The target was a BLUF domain-containing protein from Azospirillum thermophilum, possibly represented here by a single domain, and the binder was a nanobody of 113 residues.

Target sequence: MVFVRPPSQSAGDDGIVLSIAYISIASKDLSAEELSALVDQSAASNARDGITGMLVYHAGQFMQVIEGPEEAIKALMLRIRRDPRHHDVYELFRRPVTEREFPTWTMTLCNSEALTVKDRSVLSDYLHQVRAGTGVGADREDAARFGTALLEQFCKAMLRHRPC

Starting nanobody: DVQLVESGGGLVQPGGSLRLSCAASESIRSYILMAWYRQGPGEQRELVAVIFRSGGTLYADSVKGRFTISRDNAKNMVYLLMSNLRPEDTAVYYCNRGISAPWGQGTQVTVSS

The predicted pose of the binder on its target:
């Protein structure tokens, strides 16, 4: 459910982007078709607002990284927190970055059902540690880089088995 | 459950080099990642380097440019090449197929003059 705001001002495109990652619990189990429709609904507005990122669905949970101009990302995050399709939104990190991690992805959906059992257990362990506050990085920046890289690699593994 | 055995640690002078090895009891080809961690005296275990199934790598800022992680899927081995070692690199180093238990015995690296 997204009502589009006008495109960002040119001042918001000066090379510094805000990166936010979160996890949440889906309000219901979603089919592959329902997940695809969710992503398609947001793709045009994200492209218009200069937002890139990826969405992972795993065991009834969402994990998402969004990147873009600070004001667009903050506005999107407010809408995300109010979206009834999920709850218990927990922010993993929020950081400025000088280079996007997903520069060509307007929002790519990756479903963990395409992963092996072993790969899914690594993802489950990661989510468990994050919710328990026992991160894997030496500091906040290392933890953010690891989380982003892990999500990217899971998405790449899922895309190799399923076209997205 | 995979068994991972770390080896190759030792005593080295600052500026020296060392290569750690991790032998896996089963094929690691399909694992999404393999990683090295370390735990210094009185410190929490911390991530050092990751190698993903895709071949992509990630390093902690403290070791970037000095350490190189690699893997040999045919031999079920993961390596950590450490160069320009510093006293702060002194730790027990652990190999892991993910981010949590179980942990092996590790291999001690000591950097001192």
């Amino acid at each position: 459910m997204v009502f589009v705001r006008p495109p960002s001002q040119s001042a918001g495109d000066d090379g510094i982007v805000l990166s936010i990652a979160y996890i949440s619990i889906a309000s219901k189990d979603l089919s592959a078709e329902e997940l695809s429709a969710l992503v398609d609904q947001s793709a045009a507005s994200n492209a218009r607002d200069g937002i890139t990122g990826m969405l992972v669905y795993h065991a009834g949970q969402f994990m998402q990284v969004i990147e873009g101009p600070e004001e667009a990302i903050k506005a999107l995050m407010l809408r995300i927190r109010r979206d009834p399709r999920h709850h218990d939104v927990y922010e993993l990190f929020r950081r400025p970055v000088t280079e996007r991690e997903f520069p060509t992805w307007t929002m790519t959906l990756c479903n963990s059902e395409a992963l092996t059992v072993k790969d899914r257990s690594v993802l489950s362990d990661y989510l468990h540690q994050v919710r328990a506050g026992t991160g894997v990085g030496a500091d906040r920046e290392d933890a953010a880089r690891f989380g982003t890289a892990l999500l990217e690699q899971f998405c790449k593994a899922m895309l190799r088995h399923r076209p997205c | 459950d995979v068994q991972l055995v770390e080896s190759g640690g030792g005593l080295v002078q600052p500026g020296g080099s060392l290569r750690l090895s991790c032998a896996a009891s089963e094929s690691i080809r399909s694992y999404i990642l393999m990683a090295w961690y370390r735990q210094g005296p009185g410190e929490q275990r911390e991530l050092v380097a990751v190698i993903f199934r895709s071949g992509g790598t990630l390093y902690a800022d403290s070791v970037k440019g000095r350490f190189t992680i690699s893997r040999d899927n045919a031999k079920n081995m993961v390596y950590l090449l450490m160069s320009n070692l510093r006293p702060e690199d002194t730790a027990v180093y652990y190999c892991n197929r993910g981010i949590s238990a179980p942990w092996g015995q590790g291999t001690q690296v000591t950097v001192s003059s």

The site comprised helical target residues from K118 to Q129 and from D142 to A157, together with the loop from V136 to D139. It mixed nonpolar side chains with charged and polar ones. Numbering ran sequentially along each chain, without an antibody scheme. All structures and effects on binding came from prediction and are best read as informed guesses, since none was measured.

## Trial 1: L33I and V50L

The mutations L33I and V50L were predicted to be very harmful relative to the starting design. Binder L33 had only grazed target V122 and L150, while binder V50 lay against target F146. The variant could not be placed reliably. Although both replacements were nonpolar, altered branching or added bulk may have spoiled the fit.

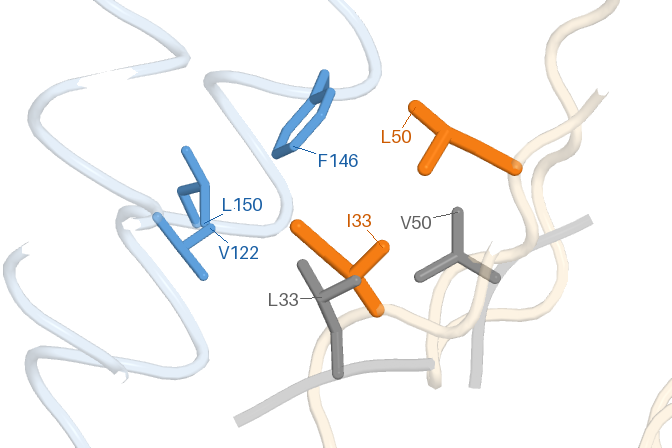
L33I and V50L near target V122, F146 and L150, with old side chains gray, new ones orange and target residues blue. These views use one predicted model apiece and draw its polar contacts as dashes; only those that persist from model to model count as bonds in the text.

## Trial 2: E26W, S54W and I99Y

Combining E26W, S54W and I99Y was predicted to do severe harm. Binder E26 had formed a salt bridge with target K118, S54 had hydrogen-bonded to target Q153, and I99 had nestled among target D125, Y126, Q129, V136 and F146. No dependable pose emerged. The large rings may have crowded the interface as well as displacing polar interactions.

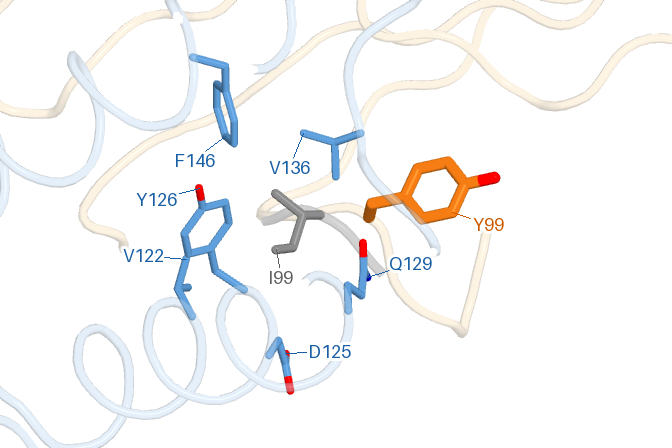
I99Y, overlaid on the earlier pose, among target Y126, Q129, V136 and F146.

## Trial 3: Y31F, L58F and S100K

Y31F, L58F and S100K together were predicted to be helpful, and the variant became the running best. Binder F58 kept leucine's contacts with target R145 and F146 and also reached D142. Binder K100 replaced serine's hydrogen bond to target D125 with a salt bridge. Position 31 remained at the fringe of target K118 and D119.

Elsewhere, binder L47 lost a backbone hydrogen bond to target V136, and binder R53 no longer lay near the like-charged target R160. The broader ring and the new charge pair were plausible contributors, but neither was tested alone.

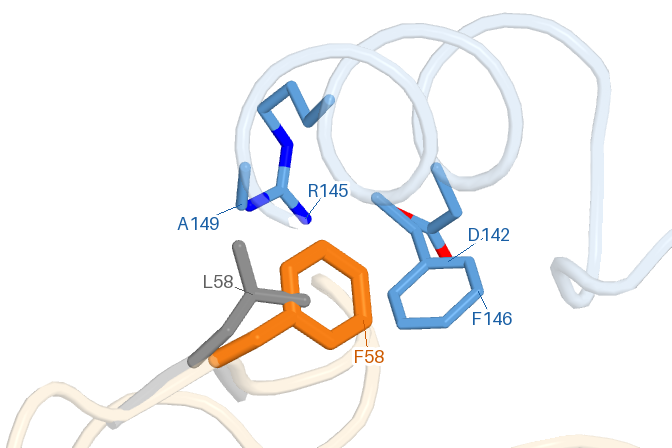
L58F beside target D142, R145, F146 and A149.

## Trial 4: I32P, I99A and K100S

The set I32P, I99A and K100S was predicted to be strongly harmful. In CDR1, binder I32 had touched target D119, V122 and F154 and made a backbone hydrogen bond to D119. The nanobody now adopted another pose, with P32 against target D125, A99 only brushing target V136 and A138, and S100 lacking a lasting partner. Proline's missing backbone NH and alanine's small size could each have undermined the original arrangement.

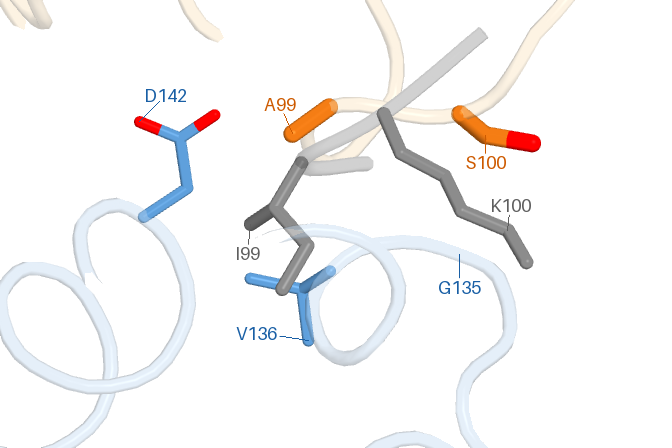
I99A and K100S near target G135, V136 and D142, with the earlier binder overlaid on the variant's pose.

## Trial 5: V50L, R53K and R97E

V50L, R53K and R97E were predicted to be very harmful as a group. Binder R53 had formed a salt bridge with target D119, and binder R97 had touched the like-charged target K118. Glutamate at 97 might have relieved that repulsion, but no credible pose was found. V50L, next to target F146, recurred from trial 1, which made it a suspect without isolating it.

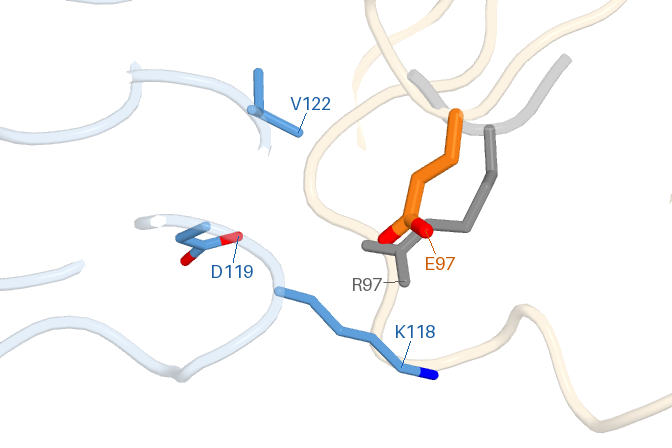
R97E near target K118, D119 and V122.

## Trial 6: F52L, I99T and K100N

With F52L, I99T and K100N, the predicted effect was severely harmful. Binder F52 had covered target A149, L150 and Q153. In a different pose, L52 met target D125 and Y126, T99 hydrogen-bonded to target E101 and T148, and N100 made only glancing contacts. The new hydrogen bonds apparently did not compensate for losing the original packing and the salt bridge to target D125.

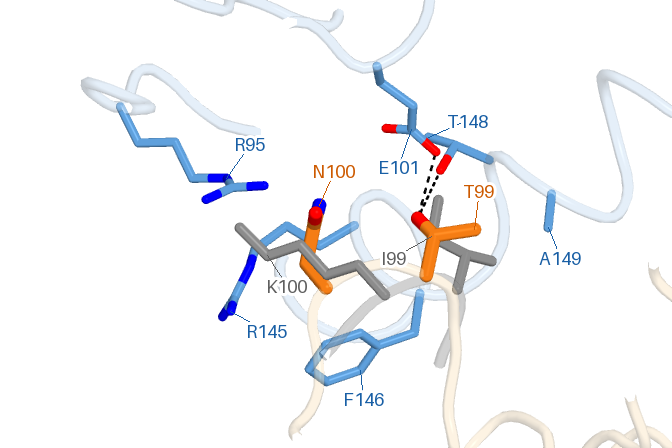
I99T and K100N near target E101, R145, T148 and A149, with the earlier binder overlaid on the variant's pose.

## Trial 7: I32L, I99A and K100S

Introducing I32L, I99A and K100S was also predicted to be highly harmful. The variant had no well-defined placement. It differed from trial 4 only in having leucine at binder position 32, so proline was not needed for a large loss. Shrinking binder I99 and removing the charge opposite target D125 remained possible causes, as did leucine itself.

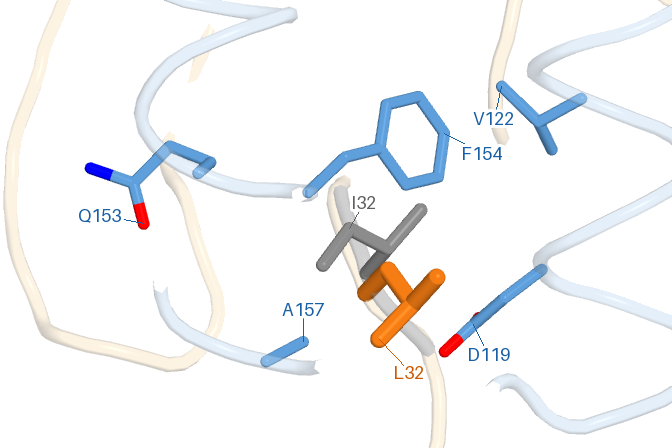
I32L, overlaid on the earlier pose, near target D119, V122 and F154.

## Trial 8: I32M, L33F and F58Y

The combination of I32M, L33F and F58Y was predicted to cause great harm. Binder L33 had lightly touched target V122, F146 and L150, but enlarging it alongside the other mutations left the pose unresolved. A loose contact need not have meant room for a ring. The longer methionine or the hydroxyl added near target R145 could also have interfered.

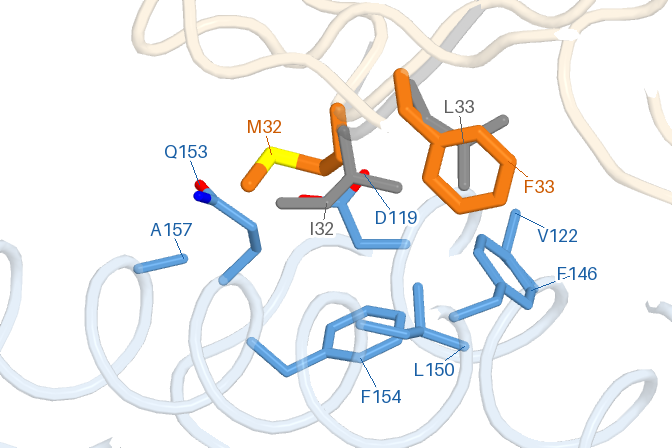
I32M and L33F, overlaid on the earlier pose, near target V122, F146, L150 and F154.

## Trial 9: I32L, F58I and K100S

I32L, F58I and K100S were jointly predicted to be very harmful. Binder L32 still touched target D119 and F154 but lost V122 and the backbone hydrogen bond. Binder I58 met target A149 in place of D142, R145 and F146, and S100 offered target D125 a hydrogen bond instead of a salt bridge. Side-chain shape seemed to matter even where nonpolar character was preserved.

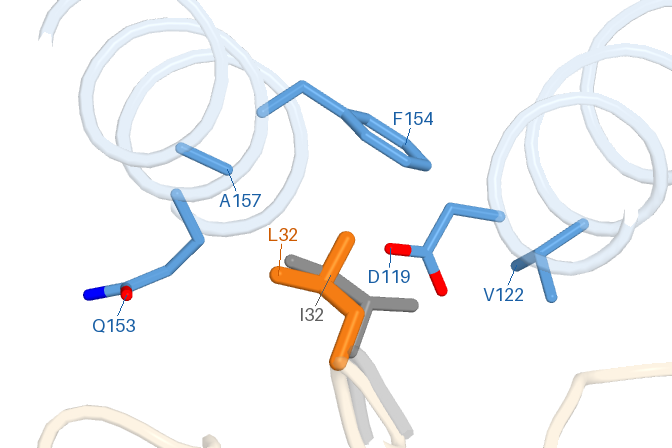
I32L beside target D119, V122, Q153 and F154.

## Trial 10: I32T and F52W

The pair I32T and F52W was predicted to be strongly harmful, and no trustworthy complex resulted. Threonine kept the branching of binder I32 but offered less nonpolar surface to target V122 and F154. Tryptophan may have been too broad for the place binder F52 occupied over target A149 and L150.

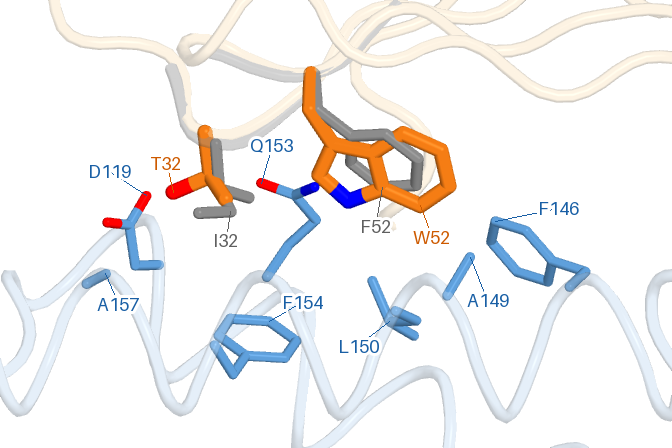
I32T and F52W, overlaid on the earlier pose, near target D119, A149, L150 and F154.

## Trial 11: R29L and I99V

R29L with I99V was predicted to be helpful, and both were carried into a new running best. Binder position 29 had no persistent target contact before or after. Binder V99 retained contacts with target D125, Y126 and F146 and the backbone hydrogen bond to Q129, while also resting against Q129 and giving up V136.

Binder Y37 now touched target V136, binder S30 gained a hydrogen bond to target K118, and binder R97 ceased pressing against that lysine. The smaller valine may have let the nanobody settle differently, although an indirect effect of R29L was also possible.

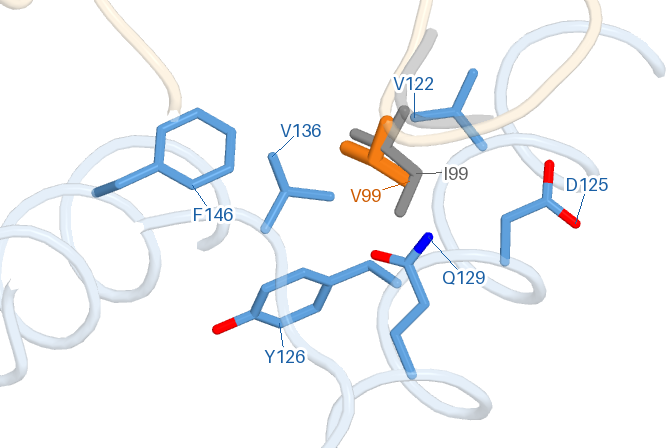
I99V among target D125, Y126, Q129, V136 and F146.

## Trial 12: R53T and V99I

Making R53T and V99I was predicted to be very harmful. Binder T53 lost arginine's salt bridge to target D119, while I99 regained target V136 and binder Y37 lost it. The bonds from binder E26 and S30 to target K118 also disappeared. Since isoleucine had served at 99 in earlier running bests, R53T seemed the likelier main cause, though reversing I99V may have added to the loss.

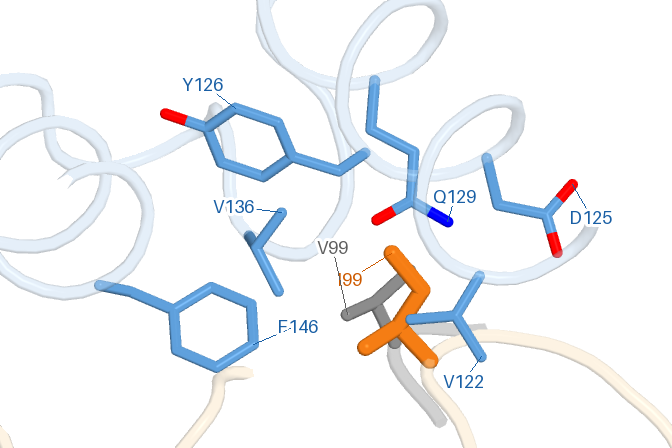
V99I among target Y126, Q129, V136 and F146.

## Trial 13: F52Y and K100M

For F52Y and K100M, the prediction was again one of severe harm, with no convincing pose. Tyrosine added a hydroxyl to the binder ring that had contacted target F146, A149, L150 and Q153. Methionine approximated lysine's length but could not form its salt bridge with target D125. Either difference might have been responsible.

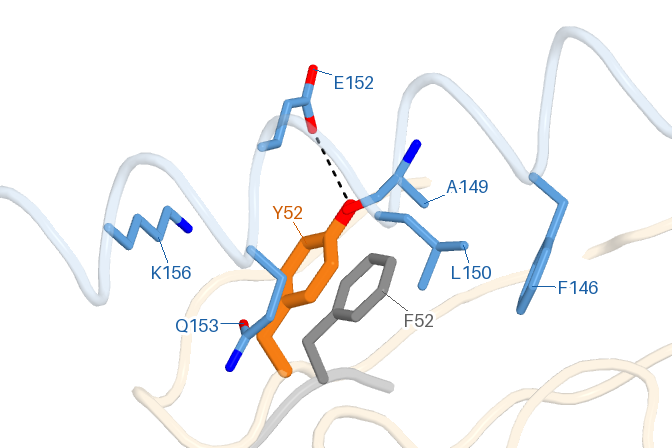
F52Y near target F146, A149, L150 and Q153.

## Trial 14: I32N and K100S

Together, I32N and K100S were predicted to be highly harmful. Binder N32 touched only target F154, whereas isoleucine had also reached V122 and Q153 and bonded through its backbone to D119. Binder S100 fell back to a hydrogen bond with target D125. Binder E26, S30 and F31 all lost their contacts with target K118, suggesting that I32 had helped position CDR1.

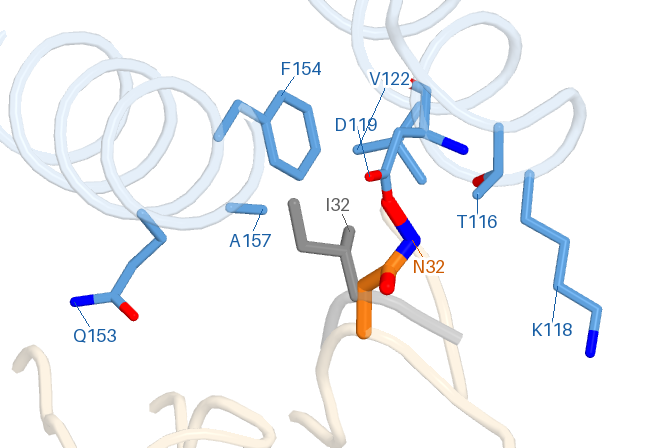
I32N near target K118, D119, V122 and F154.

## Trial 15: I32R, S54Q and F58A

The mutations I32R, S54Q and F58A were predicted to be strongly harmful, and the nanobody's placement was uncertain. Arginine might have paired with target D119, but it brought a long, charged side chain to a partly nonpolar patch. Glutamine lengthened the binder's hydrogen-bonding partner for target Q153, and alanine removed the ring beside target R145 and F146. Their separate effects could not be distinguished.

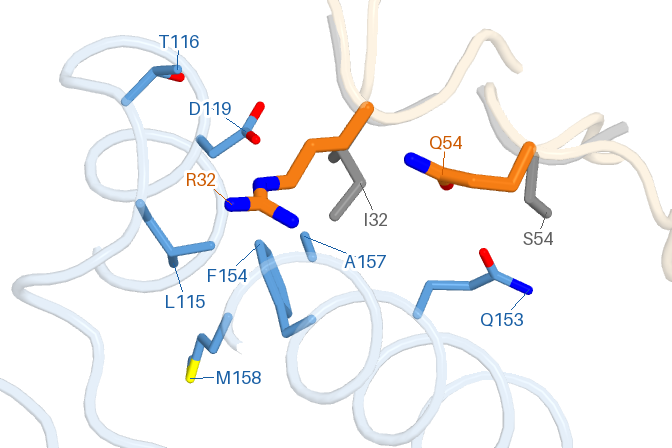
I32R and S54Q, overlaid on the earlier pose, near target D119, Q153, F154 and A157.

## The final design

The best design overall came from trial 11 and carried R29L, Y31F, L58F, I99V and S100K. It was predicted to be far better than the start, with a confidently modelled interface.

Final nanobody: DVQLVESGGGLVQPGGSLRLSCAASESILSFILMAWYRQGPGEQRELVAVIFRSGGTFYADSVKGRFTISRDNAKNMVYLLMSNLRPEDTAVYYCNRGVKAPWGQGTQVTVSS

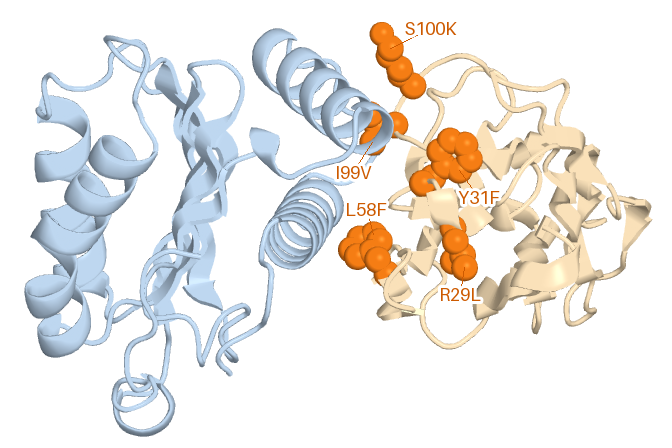
The whole final complex, with the target pale blue, the binder pale orange and side chains that differ from the start as orange spheres.

The predictions favored a closely fitted nonpolar center around target F146, contacted by binder L33, L47, V50, F52, F58 and V99. They favored phenylalanine at binder positions 52 and 58, isoleucine at 32 against target V122 and F154, and a medium-sized, branched nonpolar residue at 99 beside target Y126.

Around this center, the preferred design matched charges, pairing binder E26, R53, D61 and K100 with target K118, D119, R145 and D125, respectively. Binder S30 and S54 supplied small hydrogen-bonding side chains for target K118 and Q153, while the binder backbone at 32 and 99 bonded to target D119 and Q129.

Because mutations always came in groups, these preferences remained inferences. The predictions argued against replacing I32 or F52, enlarging V50 or L33, putting alanine, threonine or tyrosine at 99, and removing the positive charges at binder positions 53 and 100.